The starting design was a 69-residue helical minibinder set against uracil phosphoribosyltransferase from Lactobacillus delbrueckii subsp. bulgaricus. All structures and binding outcomes described here were computed, not measured.

Target sequence: MGKFTVLNHPLIQHKLTIIRRKETGSNEFRRIVGEIAGLMTYEITRDLPLQDVEIETPMGKTVQKELAGKKLTIVPILRAGMGMVNGVLEMIPSAKVGVVGMYRDEETLKPVEYFFKVPKDVTERECLVVDPMLATGGSANLAIEALKKRGVTDIKLAVLVAAPEGVKAVQDEHPDVDIYAAALDDKLLPNGYIFPGLGDAGDRIFGTK

Starting binder: SRQRMVDEIWENAPDLPPERALNYFLLLVAANNGEDVDEWIEEVKDGKMGLEDLLDKLDEIFAHSDDDR

The predicted pose of the binder on its target:
């Protein structure tokens, strides 16, 4: 059973406020997006299995713990999802990085898959789909569906800011997927932006207008 | 190193038109998977390597990830 979790740790809330400010420039925005992604990774992985390993410290031999279980694939939704990837990799350097490229069909206004590249062994991996924004849920649902069509069963979604409408859209279509957000904001505006949100994450990460 | 290549790609991507920026995003994906992309960065800058070339390289990377060694 999938769940929706807001990761409201004070440090995450503090950093999110910085990137919400319209004055925060793209270099600082991008850096802090990565920092939040790393903090979210720490929280998201709290229940990962451990196994014993024999090691030697400078003081001698000992048995300690290391991560067990499935390897991770990070699946950024282009373009803004790329901003979260480094933060996750700093916490889990063994992860692989996939990619989903999409475009919006001008007639239906729905996302359409342009390309989808993932490791060959993706069905044996846990997949973490990342995007700074969960607005309508269309892009997230397409990425999750693409993974499921390829036989992936262990999928989580991590976003910085979510609208209630997007959360519902993903839960309705993919009730098995855990959703993690740094914040659940008030609503989705008629123009598709999240309120209060943080603006266009892609533009702010890449410095475009 | 991987981090140096990633930083260089980020420095080159921000001001480009969408079609060219996608090539840099695919370079980021390759670099983040541990590939040495230094020559590919230069080929993309020079216009010698495009989207289809990069997609083909990703297919090759992902076909050989854990099983080639």

On binder helix 1, W10 lay among target R30, M82, G83, I205 and F206. Helix 2 crossed a largely hydrophobic target surface that included L78, V85, L89 and V97, while helix 4 followed the target from Y114 to P119. Each trial mutated the incumbent, the best binder up to that point.

## Trial 1: W10F, N23R, F62Y

Binder W10 occupied its site beside target M82 and G83, binder N23 had no stable contact, and binder F62 rested on target K117, V118 and P119. The three mutations gave a predicted poorer binder than the incumbent.

The smaller F10 no longer reached target G83, R23 stayed unengaged, and Y62 hydrogen-bonded to the backbone of target V97. Less complete filling at position 10 may have contributed, though its effect was not isolated.

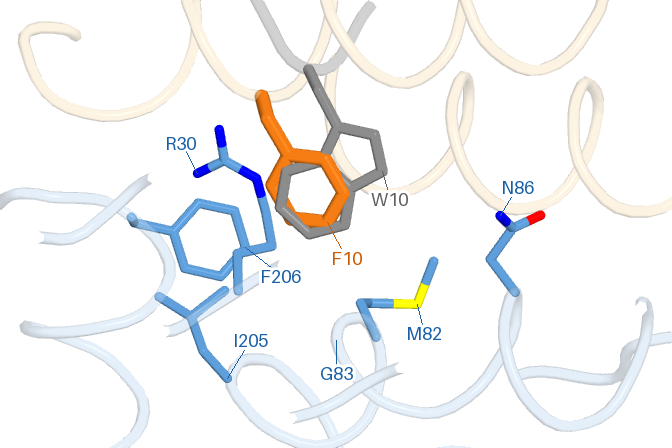
W10F, with the old side chain in gray, the new one in orange, and target residues including R30, M82, G83 and F206 in blue. Dashes in these pictures mark polar contacts in a single prediction; the text follows the consensus of the predictions, so the two can differ.

## Trial 2: P14G, L55E, F62Y

Binder P14 touched target F206, binder L55 lay against target F115 and K117, and binder F62 covered target K117 to P119. Following these mutations, the modelled complex showed essentially unchanged binding.

G14 only grazed the target, E55 kept target F115, and Y62 again bonded to the target V97 backbone, but neither E55 nor Y62 held against target K117. New contacts may have offset the lost packing. The starting design stayed.

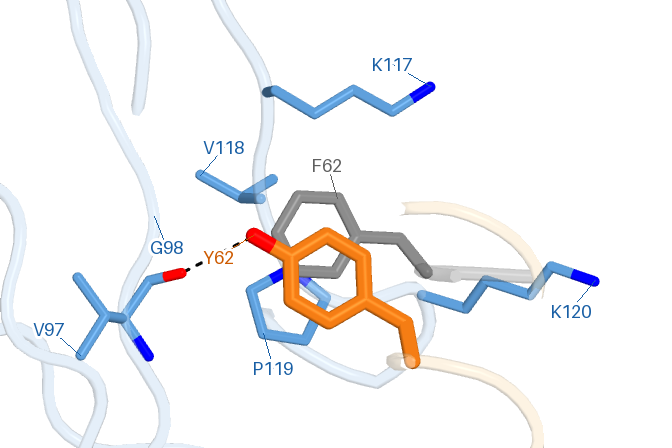
F62Y beside target V97 and K117 to K120.

## Trial 3: R2A, W10F, F62Y

Binder R2 only brushed target N86 and L89, while binder W10 and F62 sat by target M82 and P119, respectively. The complex bearing these mutations was predicted to be about as tight as the incumbent's, which was retained.

The binder shifted: its F10 backbone bonded to target R30, and its F25 left target L78, R79 and F206 for P76 and M82. W10F and F62Y were therefore tolerable in this setting, so trial 1's loss could not simply be assigned to that pair.

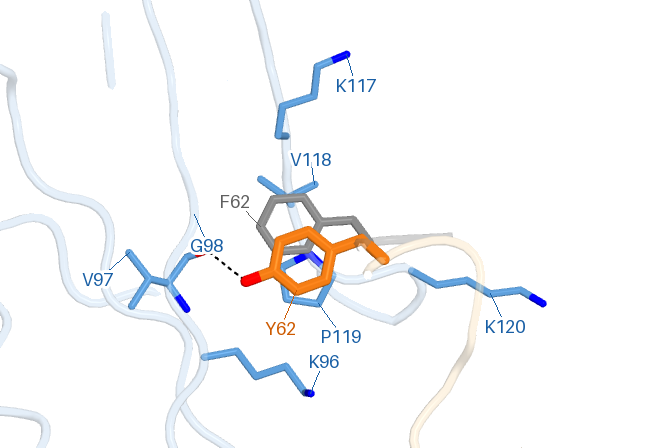
F62Y with target K96 to G98 and K117 to K120.

## Trial 4: P14M, A21Q, N32Y

Binder P14 met target F206, binder A21 had no regular partner, and binder N32 lay on target V85, L89 and V97. In this variant, the computed association was far stronger, and it became the incumbent.

Y32 kept the asparagine's partners and added target M82 and N86. Q21 hydrogen-bonded to target R79 and joined M14 against target F206, whose backbone now bonded to that of binder D15. An aromatic ring plausibly covered the hydrophobic patch better than a small amide, and glutamine reached where alanine could not, but the gain belonged to the set.

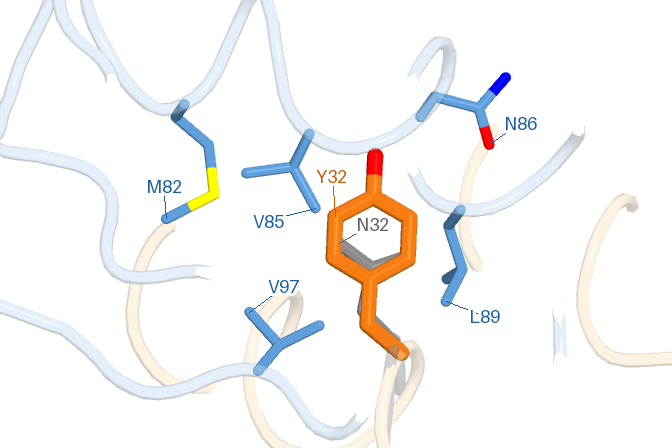
N32Y among target M82, V85, N86, L89 and V97.

## Trial 5: Q3T, F25N, F62E

Binder Q3 skimmed target N86, and binder F25 sat against target L78, R79 and F206. Binder F62 covered target K117 to P119 and shared a backbone hydrogen bond with target K120. The mutant was predicted to be on par with the incumbent and was not kept.

T3 and E62 made no lasting contact, while N25 touched target L78, M82 and F206. Removing both rings cost surprisingly little, perhaps because contacts formed elsewhere, including binder P18 with target R79 and binder L22 with target Y103.

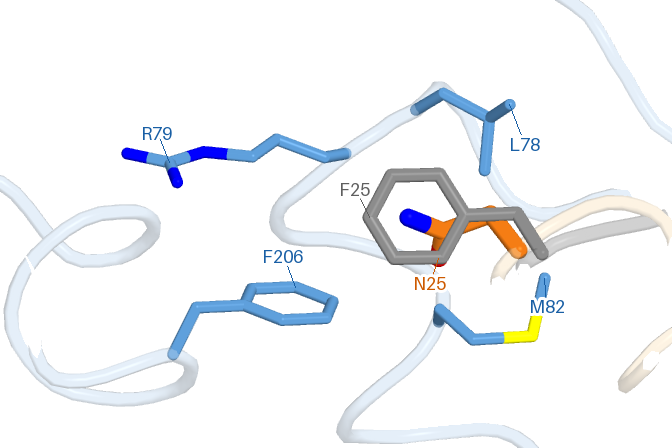
F25N near target L78, R79, M82 and F206.

## Trial 6: L55Y, F62E

Both sites were on binder helix 4, with L55 against target F115 and K117, and F62 along target K117 to K120. After these mutations, the model showed impaired binding.

Y55 kept leucine's partners and bonded to the target F116 backbone, but E62 retained only target V118, and binder L22 lost target F115. Since F62E had been tolerated in trial 5, either the bulky tyrosine disturbed nearby packing or the earlier compensation was missing.

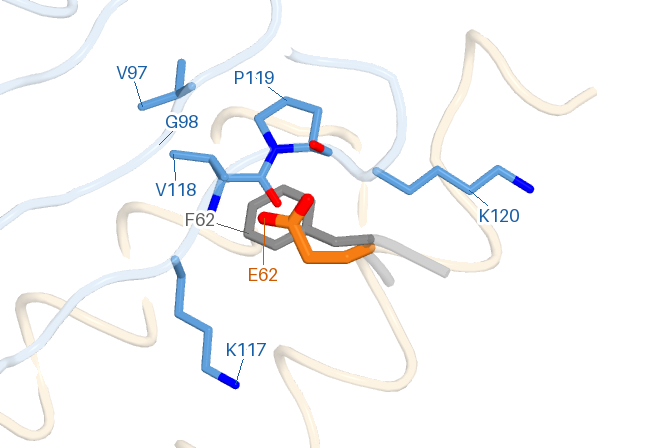
F62E alongside target V97 and K117 to K120.

## Trial 7: V29W, F62R, S65D

Binder V29 touched target V99, binder F62 lay along target K117 to K120, and binder S65 met target D121. The mutant complex was predicted to be far looser than the incumbent's.

The binder could not be placed reliably, so any explanation was conjecture. Tryptophan may have overfilled a central valine site, arginine brought positive charge toward the target's lysines, and aspartate risked repulsion from target D121.

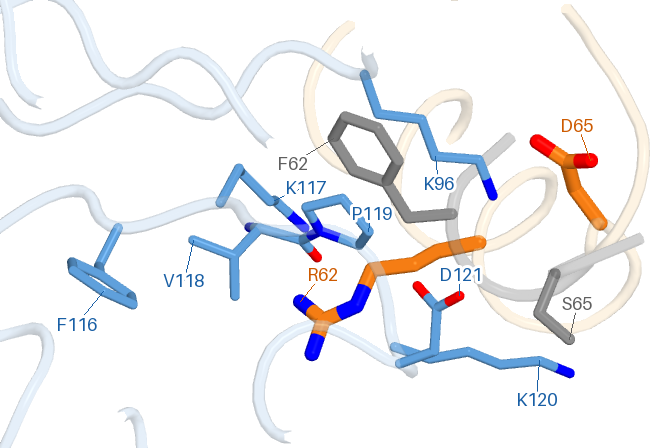
F62R and S65D with target K96 and F116 to D121.

## Trial 8: F25M, G50T, F62L

Binder F25 contacted target L78, R79 and F206, binder G50 had no steady partner, and binder F62 lay along target K117 to K120. In this variant, predicted binding was stronger, and all three mutations were carried forward.

M25 settled against target L78, M82 and F206, L62 preserved the phenylalanine's contacts, and T50 stayed off the interface. Binder V29 gained target V97, and the binder H64 backbone bonded to target K96. Slimmer hydrophobic side chains may have let the helices seat more closely.

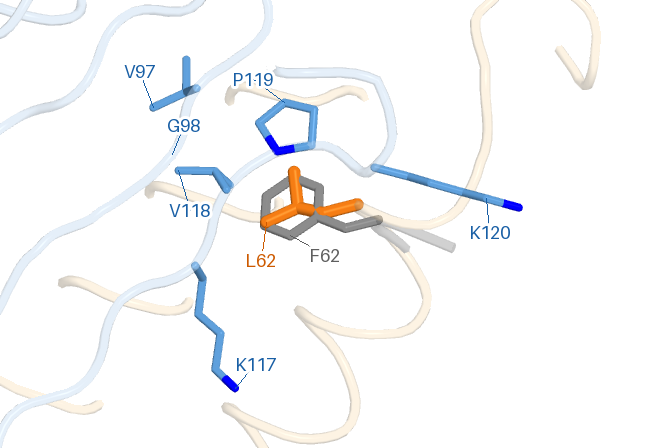
F62L next to target V97, K117, V118 and P119.

## Trial 9: W10F, M14A, L62Y

Binder W10 and M14 both touched target I205 and F206, and binder L62 ran along target K117 to K120. These mutations yielded a binder predicted to be poorer than the incumbent.

F10 lost target G83, A14 scarcely reached the target, and binder D15 lost its backbone bond to target F206. Y62 gained the bond to target V97 but gave up that to target K120. Reduced side-chain volume around target F206 probably loosened that end of the interface.

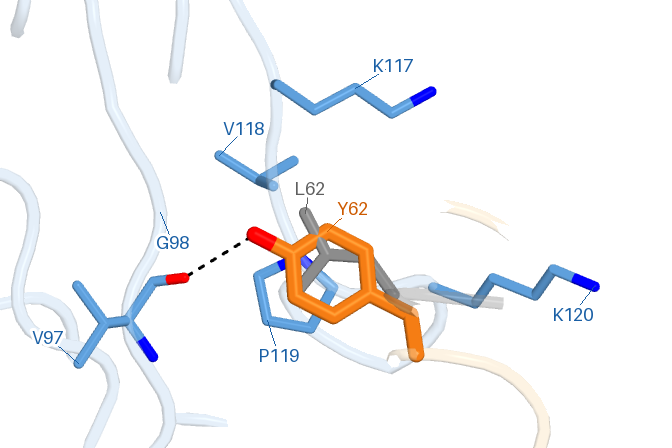
L62Y beside target V97, G98 and K117 to K120.

## Trial 10: W10F, L62Y

This pair left binder M14 intact, changing only the tryptophan between target R30, M82 and F206 and the leucine by target P119. Computed binding was again impaired.

F10 held only target R30 and F206, and Y62 made the same exchange of hydrogen bonds. Binder M14, D15 and Q21 all lost contacts with target F206. M14A was thus unnecessary for a loss; tryptophan may have helped position the neighbouring loop, although L62Y could also have been responsible.

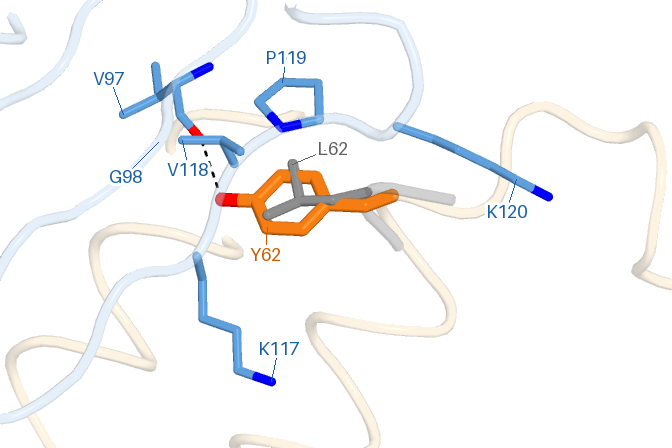
L62Y with target V97, K117, V118, P119 and K120.

## Trial 11: D15G, H64R

Both binder loop residues made hydrogen bonds through their backbones, D15 to target F206 and H64 to target K96. The mutant complex was predicted to be slightly tighter, and this design became the incumbent.

Both bonds survived, as main-chain interactions can when side chains change, and binder Q21 added one to the target F206 backbone. Glycine's flexibility may have eased the loop's fit, though arginine could have contributed too.

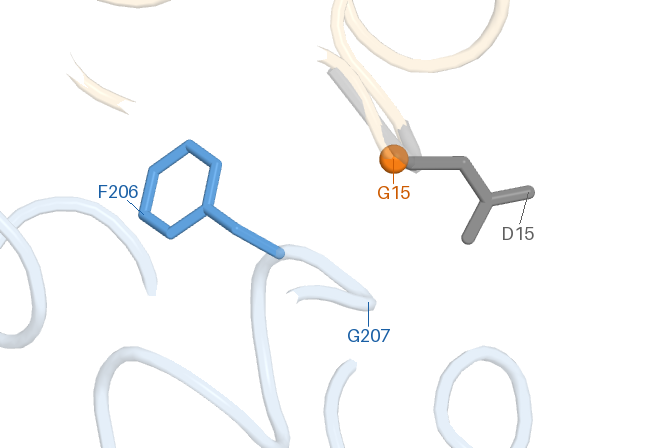
D15G beside target F206 and G207.

## Trial 12: M25F, A31R, L54F

In the incumbent, binder M25 lay on target L78, R79 and F206, whereas binder A31 and L54 had no persistent target contact. In this variant, the modelled association was far weaker.

F25 kept methionine's partners, and R31 and F54 remained unengaged. However, binder Q21 lost its bond to target F206, binder L22 lost target F115, and binder V29 lost target V97. Contacts at the mutated sites did not explain so large a drop; added bulk may have distorted the binder's own helical packing.

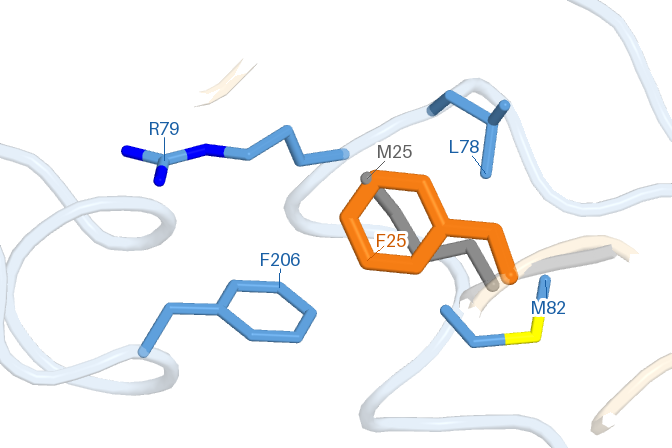
M25F among target L78, R79, M82 and F206.

## Trial 13: N33I, L62F

Binder N33 hydrogen-bonded to the target V97 backbone, and binder L62 lay along target K117 to K120. The mutations produced a predicted poorer binder.

I33 still touched target V97, but its hydrocarbon side chain could not supply the hydrogen bond. F62 kept leucine's packing without the backbone bond to target K120. Losing these polar links was a plausible cause.

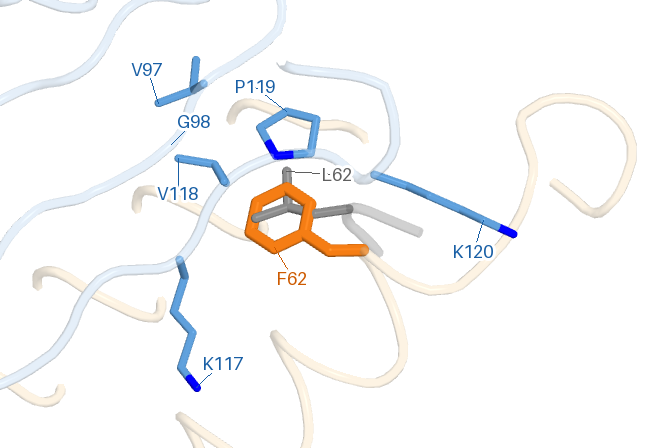
L62F near target V97 and K117 to K120.

## Trial 14: M14S, N33W, L55D

Binder M14 rested on target F206, binder N33 engaged target V97, and binder L55 covered target F115 and K117. Following these mutations, predicted binding was impaired.

S14 made only glancing contact. W33 kept a bond to the target V97 backbone but leaned on target K117, while D55 traded leucine's packing for a salt bridge to that lysine. An ion pair competing with water may not have repaid the lost hydrophobic contact.

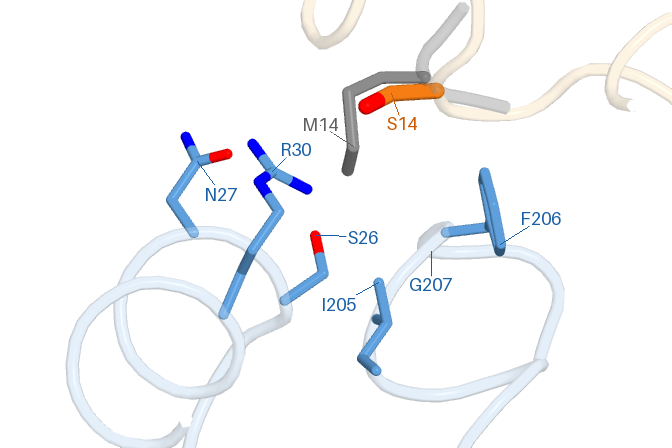
M14S with target N27, R30, I205 and F206.

## Trial 15: M25F, Y32H, L62Y

Binder M25 met target L78, R79 and F206, binder Y32 spanned target M82, V85, N86, L89 and V97, and binder L62 followed target K117 to K120. The resulting complex was predicted to be far looser.

F25 kept the same partners, H32 lost target M82, and Y62 bonded to target V97 in place of K120. Binder Q21 and R64 also lost their bonds to target F206 and K96. Thinner coverage at 32 and bulkier rings on either side may together have unseated the binder.

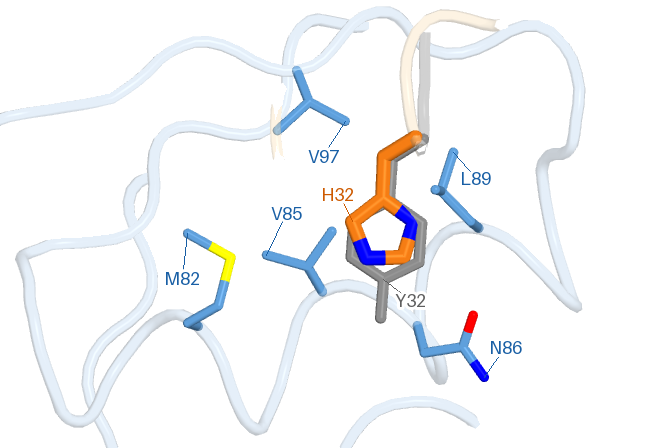
Y32H against target M82, V85, N86, L89 and V97.

## The final design and the target's preferences

The best design was that of trial 11, predicted to bind far better than the start, with a confidently modelled interface. It carried P14M, D15G, A21Q, F25M, N32Y, G50T, F62L and H64R.

Final binder: SRQRMVDEIWENAMGLPPERQLNYMLLLVAAYNGEDVDEWIEEVKDGKMTLEDLLDKLDEILARSDDDR

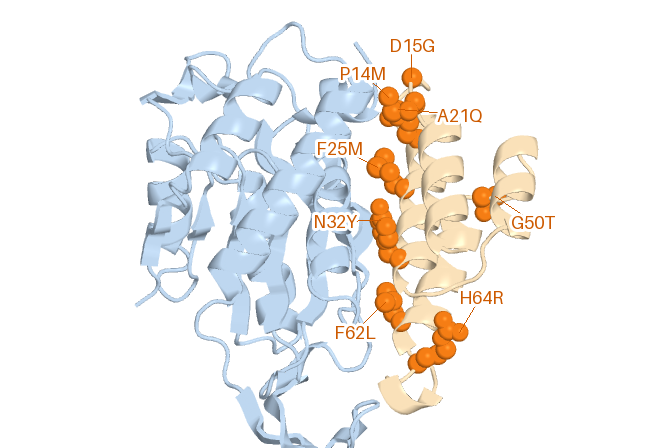
The final complex, with the target in pale blue, the binder in pale orange, and side chains that differ from the start as orange spheres.

The predictions favored broad hydrophobic coverage secured by hydrogen bonds to the target's backbone, though mutations came in groups and single-position preferences remained inferences. Around target F206, the favored binder had tryptophan at 10, methionine at 14, glycine at 15 and a glutamine at 21 that also reached target R79. In the centre, it had tyrosine at 32 across the target's M82 to L89 patch, a compact valine at 29, and a hydrogen-bond donor at 33 for the target V97 backbone. Along target F115 to P119, it used leucines at 55 and 62. Its acidic D59 paired with target K117, and its D66 with target K71, K96 and R125.

The predictions leaned toward methionine at binder position 25 and leucine at 62 over aromatic rings, although polar residues at both were tolerated in one combination. Once the contacts around target F206 were established, they disfavored combinations that shrank binder positions 10, 14 or 32, or added bulk at 29, 31 or 54. An extra hydrogen bond or salt bridge generally brought no predicted advantage when existing packing was lost with it.